# Design review: a minibinder against dTDP-4-dehydrorhamnose 3,5-epimerase

Charged side chains and exposed loop backbone are comfortable in water, so a binder that covers them must compensate for the water it displaces. That was the problem at this site on dTDP-4-dehydrorhamnose 3,5-epimerase from the Patescibacteria group, where acids and bases lay close together. All structures here were predicted, and every verdict on binding was computed from them rather than measured.

Target sequence: MNDDFIKETEIEGVLIISRPVFSDDRGFFRETYRRGDLEEKTGKSFIPTQANHSRSEKGSLRGIHIAPWDKLVTAVSGKVQQVVVDLRKDSPTFGKYVSVDMGEENWVSVFIPAGCGNSFLVLSEQADYTYLATDYWEAGKEKSIIYNDPKIGISWELPNEELLLSDKDLENPTLEEYLKD

Starting binder: KRTILDIDDMEDRQEAEQVAEAAETNPEIAAILEKFEDEEITWGKAWRELEALAKSQGLELAELLSQ

Structure prediction before any mutation:
């Protein structure tokens, strides 16, 4: 009997995958996704070409990065605040976001369609974040929006003084600047 | 002077390596990279200038960097 482990969100095509976690005294096992289930839900192929892994310390905030490819993200250690912003030009939910704590205490994966913004904030002392991408990364293919854009209004789960961003991410444009060309 | 190896963020360093490669054959990119190396601008501002350069030529940034 197949159960539906994929939940829709308020942003069309942004999906949360909550597959079973099997635990014993030695640890746990989970499948992070199954391609067939994901493709059935999205109605399109999901063929990753690149997989990435980052390890970041508490307070690290990466994003908001907008890729022209799909991503499937998860945390395999630690806990992050996973944020997805709808930045698809013609979407009825343009500028809206979803936030989910991902990793410890909520072992999920998140599917992020091309054109949506991806961002995460490390809440644990350290987190290992992995994702599959459906195209190869190349410098300049992603766009970026500033993490604290007032029109998007993301409520970050750590105080601003605890956030650690790269120089580039601190200088990303606002949504208003991005839309003006 | 500094170099792209002085960029703290590993993902930004990876981008900067591709910028440095493009700068070998594109003097406009090289001029922006030099401003960063001379400590006139941060890496974030250098990236924004590269985006503006691409836009002024009707290009996506990835296209500019791959010419």

The starting binder, the first working design, met the target mainly through helices 1, 3 and 4. Each new design was built from the working design, the best so far, and compared with it.

## 1. W47D

W47D, in binder helix 3, underperformed in silico and was dropped. The tryptophan had covered target A139, G140 and K168, whereas aspartate reached only K168. Binder E15 also lost its salt bridge to that lysine. A new bridge from binder E51 to target K143 apparently could not make up for these losses.

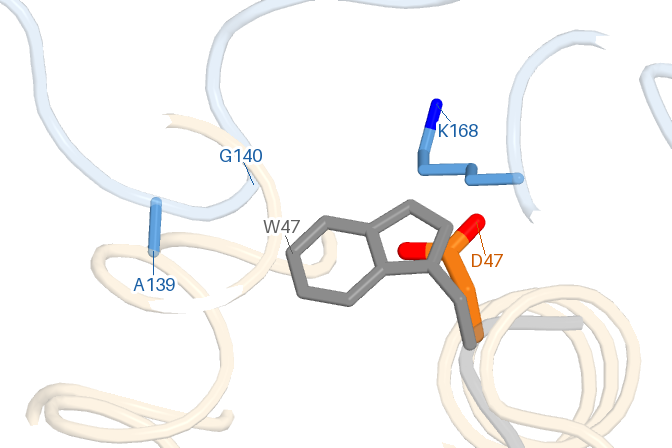
W47D beside target A139, G140 and K168, with the old side chain gray, the new one orange and target residues blue. Throughout, dashed lines are the polar contacts of just the one model drawn; a bond that most other predictions lack is treated as absent in the text.

## 2. D12A+G44M

D12A+G44M underperformed by a wide margin, and the binder could not be placed reliably. Binder D12 had hydrogen-bonded to target S166 and rested against K168, while binder G44 had grazed target D167, K168 and E171. Either a lost polar anchor or crowding at the glycine could have been responsible.

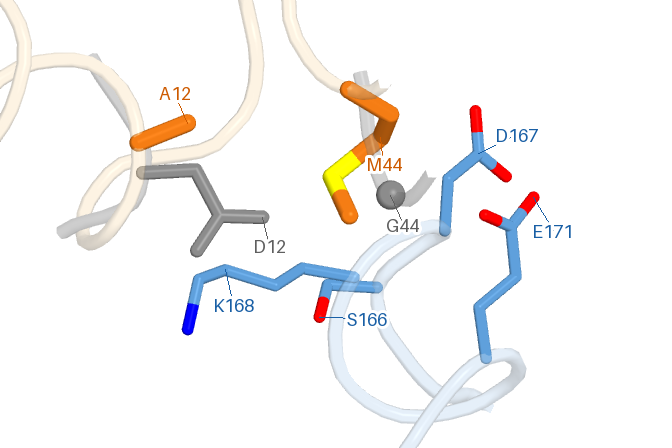
D12A+G44M with target S166, D167, K168 and E171.

## 3. R48Y+L61M

R48Y+L61M came out about level with the working design and was not kept. On helix 3, tyrosine removed a positive charge near target K168 and lay along E171, N172 and P173, retaining the hydrogen bond to N172. However, target E171 lost its hydrogen bonds from binder positions 42 and 48, so gains and losses may have cancelled. Methionine covered target G140 as leucine had.

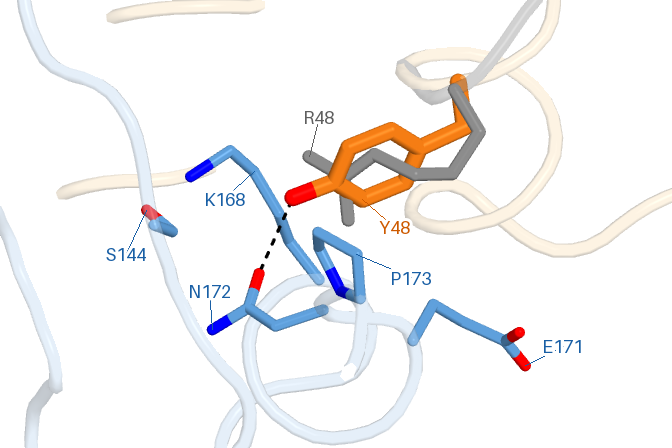
R48Y with target K168, E171, N172 and P173.

## 4. G44S+W47D

With G44S+W47D, the design underperformed severely and gave no dependable model of the complex. The indole that had covered target A139, G140 and K168 was gone again. Since W47D alone had cost less, even a small serine seemed unwelcome at binder position 44, at least in this combination.

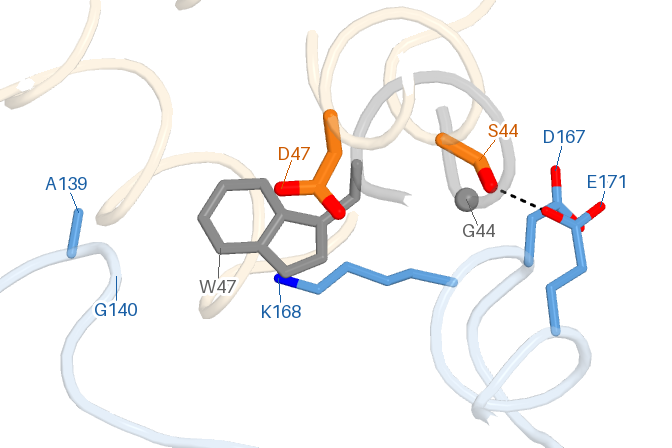
G44S+W47D with target A139, G140, D167, K168 and E171.

## 5. E60M

E60M made little difference in silico, and the working design stood. This binder loop glutamate had formed a salt bridge with target K143, while methionine found no lasting partner. The bridge appeared to contribute little, as is common for ion pairs exposed to water.

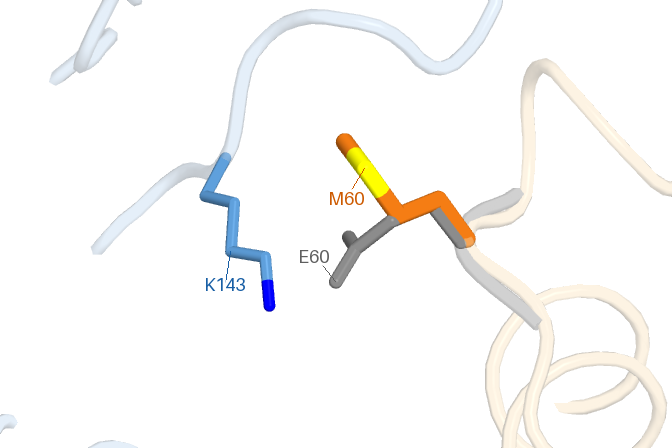
E60M with target K143.

## 6. A31E+L65F

A31E+L65F roughly matched the working design and was set aside. Binder position 31, on helix 2, stayed clear of the target with either residue. On helix 4, phenylalanine met target A139 just as leucine had, suggesting that this small patch offered little more to a larger side chain.

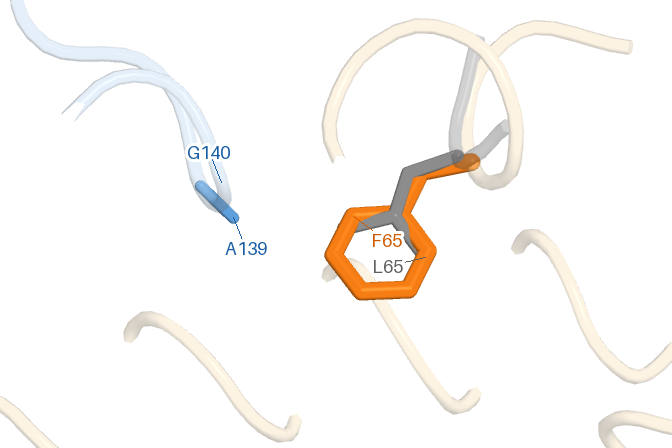
L65F with target A139 and G140.

## 7. T42N+R48Y

T42N+R48Y outperformed in silico and became the working design. Binder loop position 42 traded a hydrogen bond to target E171 for contact with D167. Tyrosine again lined target E171, N172 and P173 and hydrogen-bonded to N172, plausibly relieving repulsion from K168. Binder D12 switched its hydrogen bond from target S166 to the K168 backbone. R48Y had brought no gain alongside L61M, which pointed to a role for asparagine, although neither substitution was tested alone.

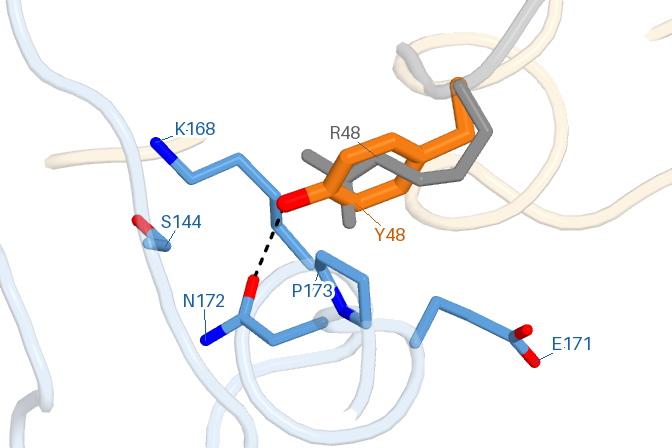
R48Y with target S144, K168, E171, N172 and P173.

## 8. D12W+E60Q

D12W+E60Q greatly underperformed, leaving the binder's placement uncertain. Binder D12 had hydrogen-bonded to the backbone of target K168, and binder E60 had paired with target K143. Because design 5 had tolerated losing that pair, the likelier culprit was a bulky indole replacing the small hydrogen-bond acceptor on helix 1.

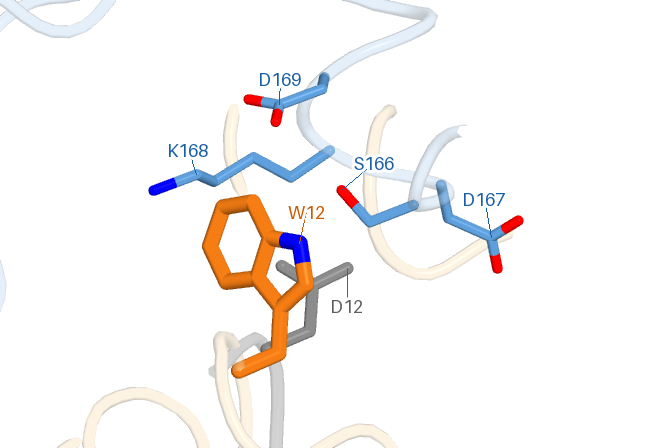
D12W laid onto the earlier design's pose, with target S166, D167, K168 and D169.

## 9. M10F+L61M

The pair M10F+L61M outperformed the working design, and both substitutions were carried forward. On helix 1, methionine had touched only target R62, whereas phenylalanine reached S54 too. A flat aromatic face can sit favorably against arginine, which may have helped. Binder D12 also regained its hydrogen bond to target S166. Binder position 61 still covered target G140, and its share of the gain was unresolved.

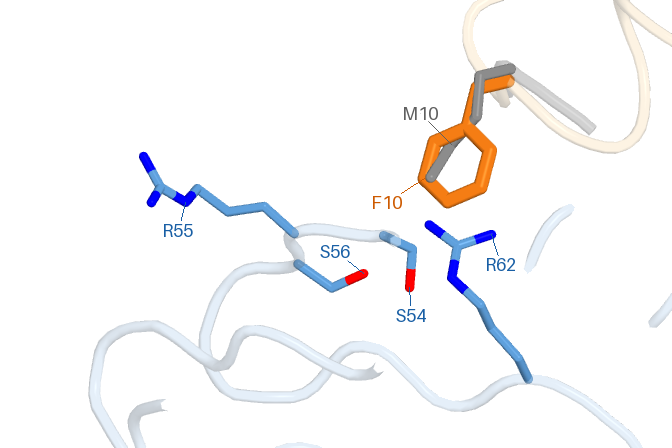
M10F with target S54, R55, S56 and R62.

## 10. Y48F

Y48F underperformed sharply in silico. Removing only the hydroxyl eliminated the hydrogen bond to target N172, and the ring no longer settled against E171, N172 and P173. Arginine had made a hydrogen bond to N172 as well, so a polar tip probably held this binder side chain in place.

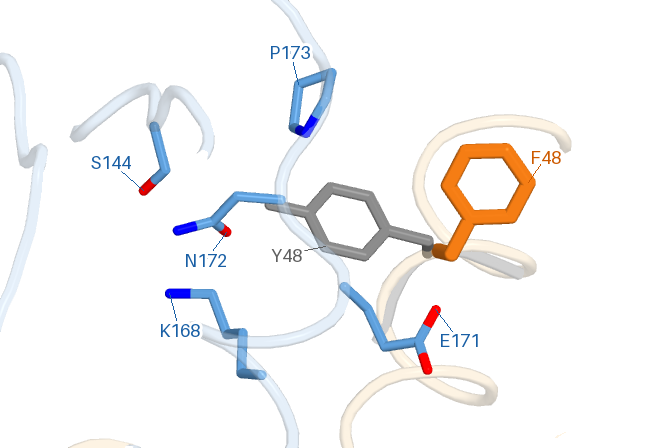
Y48F with target E171, N172 and P173.

## 11. F10Y

Adding a hydroxyl through F10Y made the design underperform badly. The ring lost its hold on target S54 and R62. Nearby, binder E11 lost its salt bridge to target R62 and approached the target's similarly charged E142, while binder D12 let go of target S166. The hydroxyl may have lacked room or a partner, disturbing this end of helix 1.

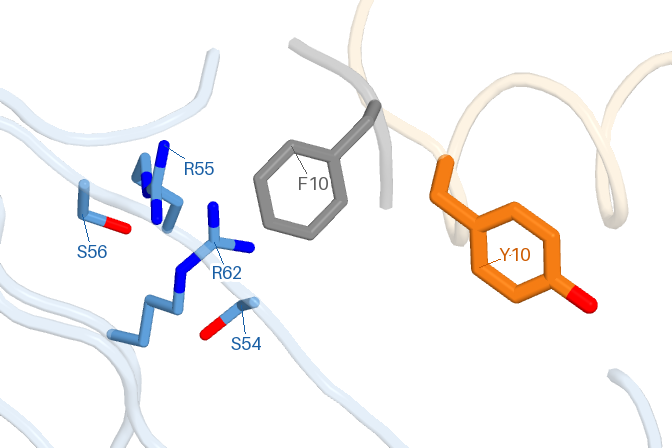
F10Y with target S54, R55, S56 and R62.

## 12. W47E+L65A

W47E+L65A underperformed heavily, with no trustworthy arrangement of the two chains. Binder W47 had spanned target A139, G140 and K168, and binder L65 had also covered A139. Both substitutions stripped nonpolar surface from the same target loop, and an acid was probably a poor replacement despite the nearby lysine.

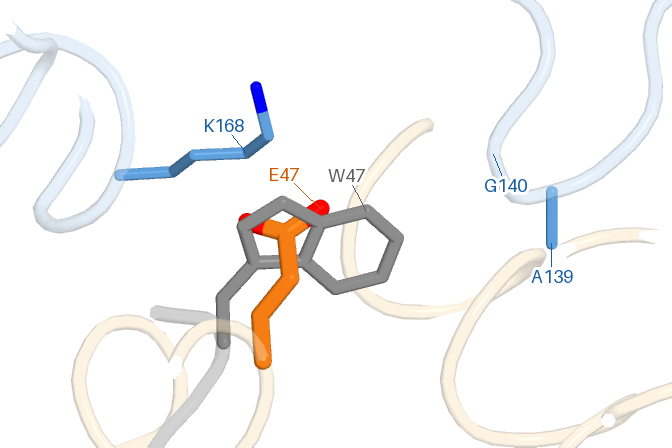
W47E with target A139, G140 and K168.

## 13. F10L+Q14L

The helix 1 substitutions F10L+Q14L underperformed by a large margin. Binder L14 kept the contact that glutamine had made with target W137, but binder L10 held neither S54 nor R62 on the target. This suggested that hydrophobicity alone was insufficient at position 10, though a cost from Q14L could not be excluded.

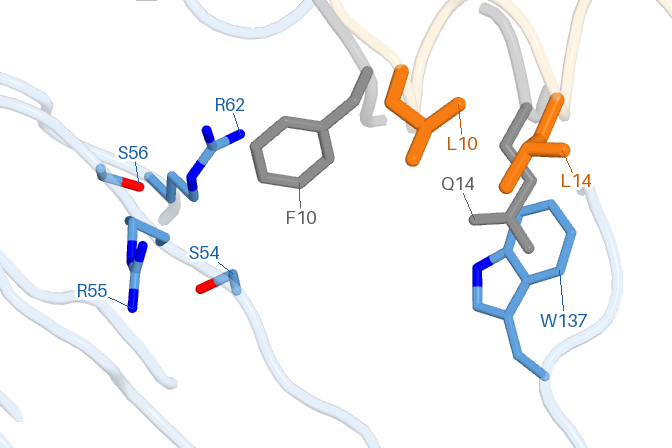
F10L+Q14L with target S54, R62 and W137.

## 14. Q18V

Q18V outperformed in silico and entered the working design. On helix 1, glutamine had lain against target W137 and A139 and hydrogen-bonded to the A139 backbone. Valine kept both neighbors without that bond, and binder W47 lost contact with A139. A compact nonpolar group probably suited the tryptophan and alanine better, being cheaper to remove from water than an amide.

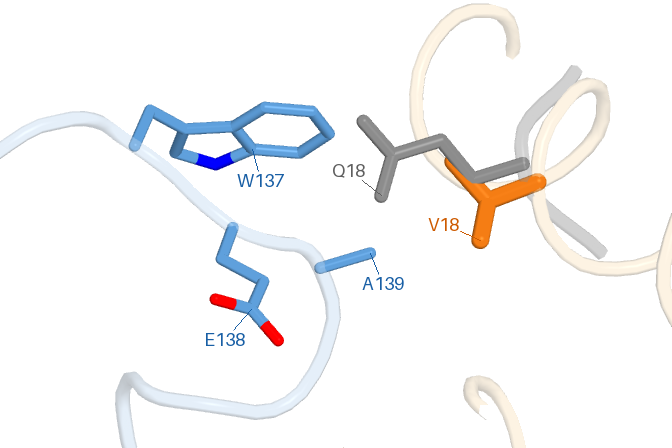
Q18V with target W137, E138 and A139.

## 15. N42T+M61L

Restoring two starting residues with N42T+M61L gave a design that underperformed, so binder N42 and M61 stayed. Threonine only brushed target D167 and E171, where asparagine had rested against D167. Leucine and methionine both covered target G140. The looser loop contact offered one explanation, but the two effects were not separated.

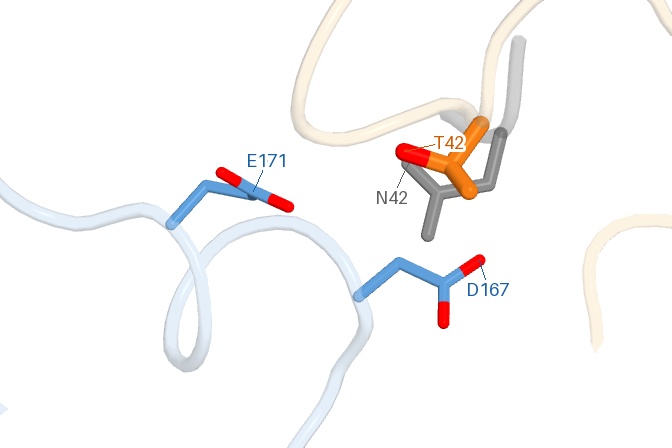
N42T with target D167 and E171.

## 16. E11W+A62T

E11W+A62T strongly underperformed the working design. Tryptophan reached target N52 and W137 but gave up the glutamate's salt bridge to R62. Binder F10 lost target S54 and R62, and binder D12 lost its bond to target S166. On helix 4, threonine kept alanine's contacts with target G140 and K141, so the damage more likely arose in helix 1.

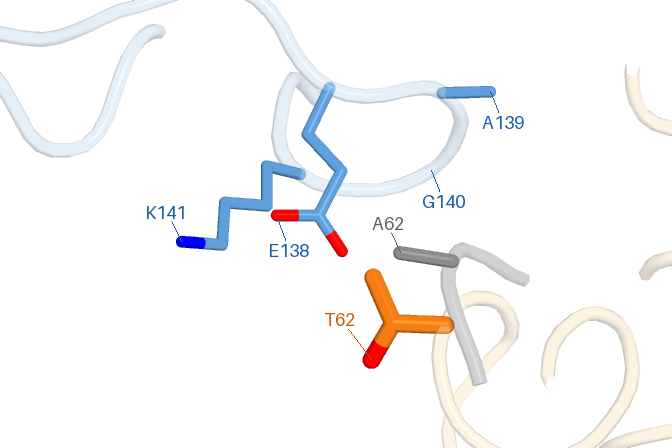
A62T with target E138, A139, G140 and K141.

## 17. Q14D+G44K

Q14D+G44K underperformed drastically, and no convincing complex emerged. Aspartate put a charge where binder Q14 had leaned on target W137. Lysine added length and positive charge where binder G44 had skimmed target D167, K168 and E171. Despite those acids, there may simply have been no room for a side chain.

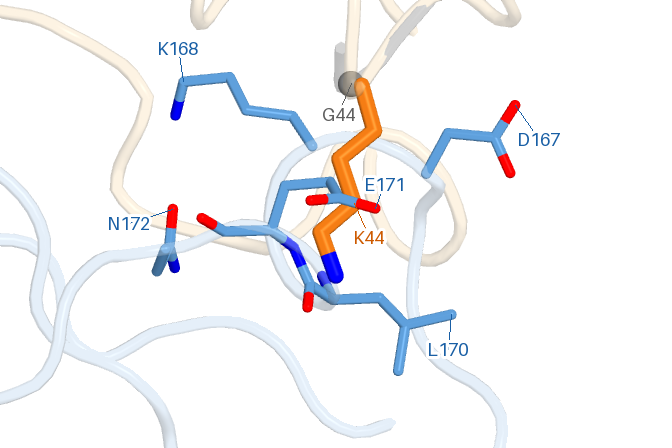
G44K laid onto the earlier design's pose, with target D167, K168 and E171.

## 18. F10P+N42T

F10P+N42T underperformed in silico and was not adopted. Proline lost the ring's contacts with target S54 and R62, threonine left target D167, and binder D12 lost a hydrogen bond to the D167 backbone. The contacts did not explain why this cost less than the designs with tyrosine or leucine at binder position 10.

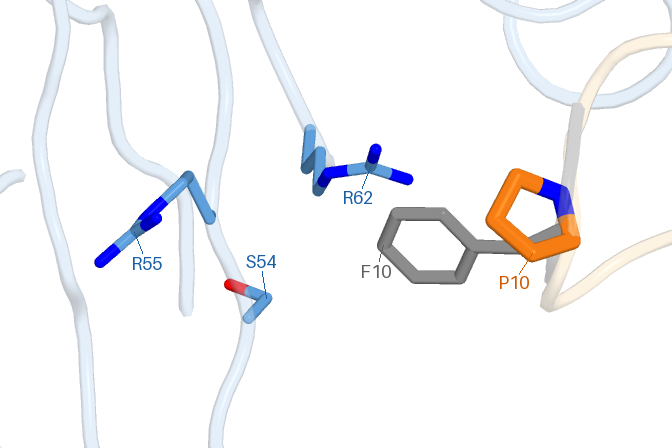
F10P with target S54, R55 and R62.

## The final design and what the target favored

Design 14 was the best overall. It carried M10F+Q18V+T42N+R48Y+L61M, far outperformed the starting binder in silico and had a confidently predicted interface.

Final binder: KRTILDIDDFEDRQEAEVVAEAAETNPEIAAILEKFEDEEINWGKAWYELEALAKSQGLEMAELLSQ

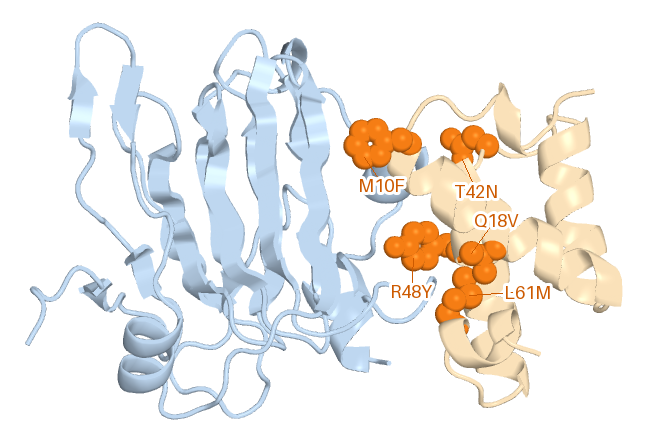
The whole final complex, with the target pale blue, the binder pale orange and side chains that differ from the start as orange spheres.

On binder helix 1, the predictions favored phenylalanine at position 10 against target S54 and R62, and a compact nonpolar residue at position 18 against target W137 and A139. Acids accompanied them: binder D9 and E11 paired with target R62, binder D12 hydrogen-bonded along target S166 to K168, and binder E15 paired with K168. Of these acids, D9 and E15 were never varied.

On binder helix 3, they favored glycine at 44, tryptophan at 47 over target G140 and K168, and tyrosine at 48 with its hydroxyl available to target N172. Binder N42 and M61 were preferred as a pair, while binder positions 31, 60 and 65 tolerated glutamate, methionine and phenylalanine, respectively.

The predictions argued against acids at binder position 47, adding a hydroxyl at 10 and removing one at 48. With less certainty, because the evidence came from paired substitutions, they also disfavored any side chain at 44 and nonpolar replacements for the acids at 11 and 12.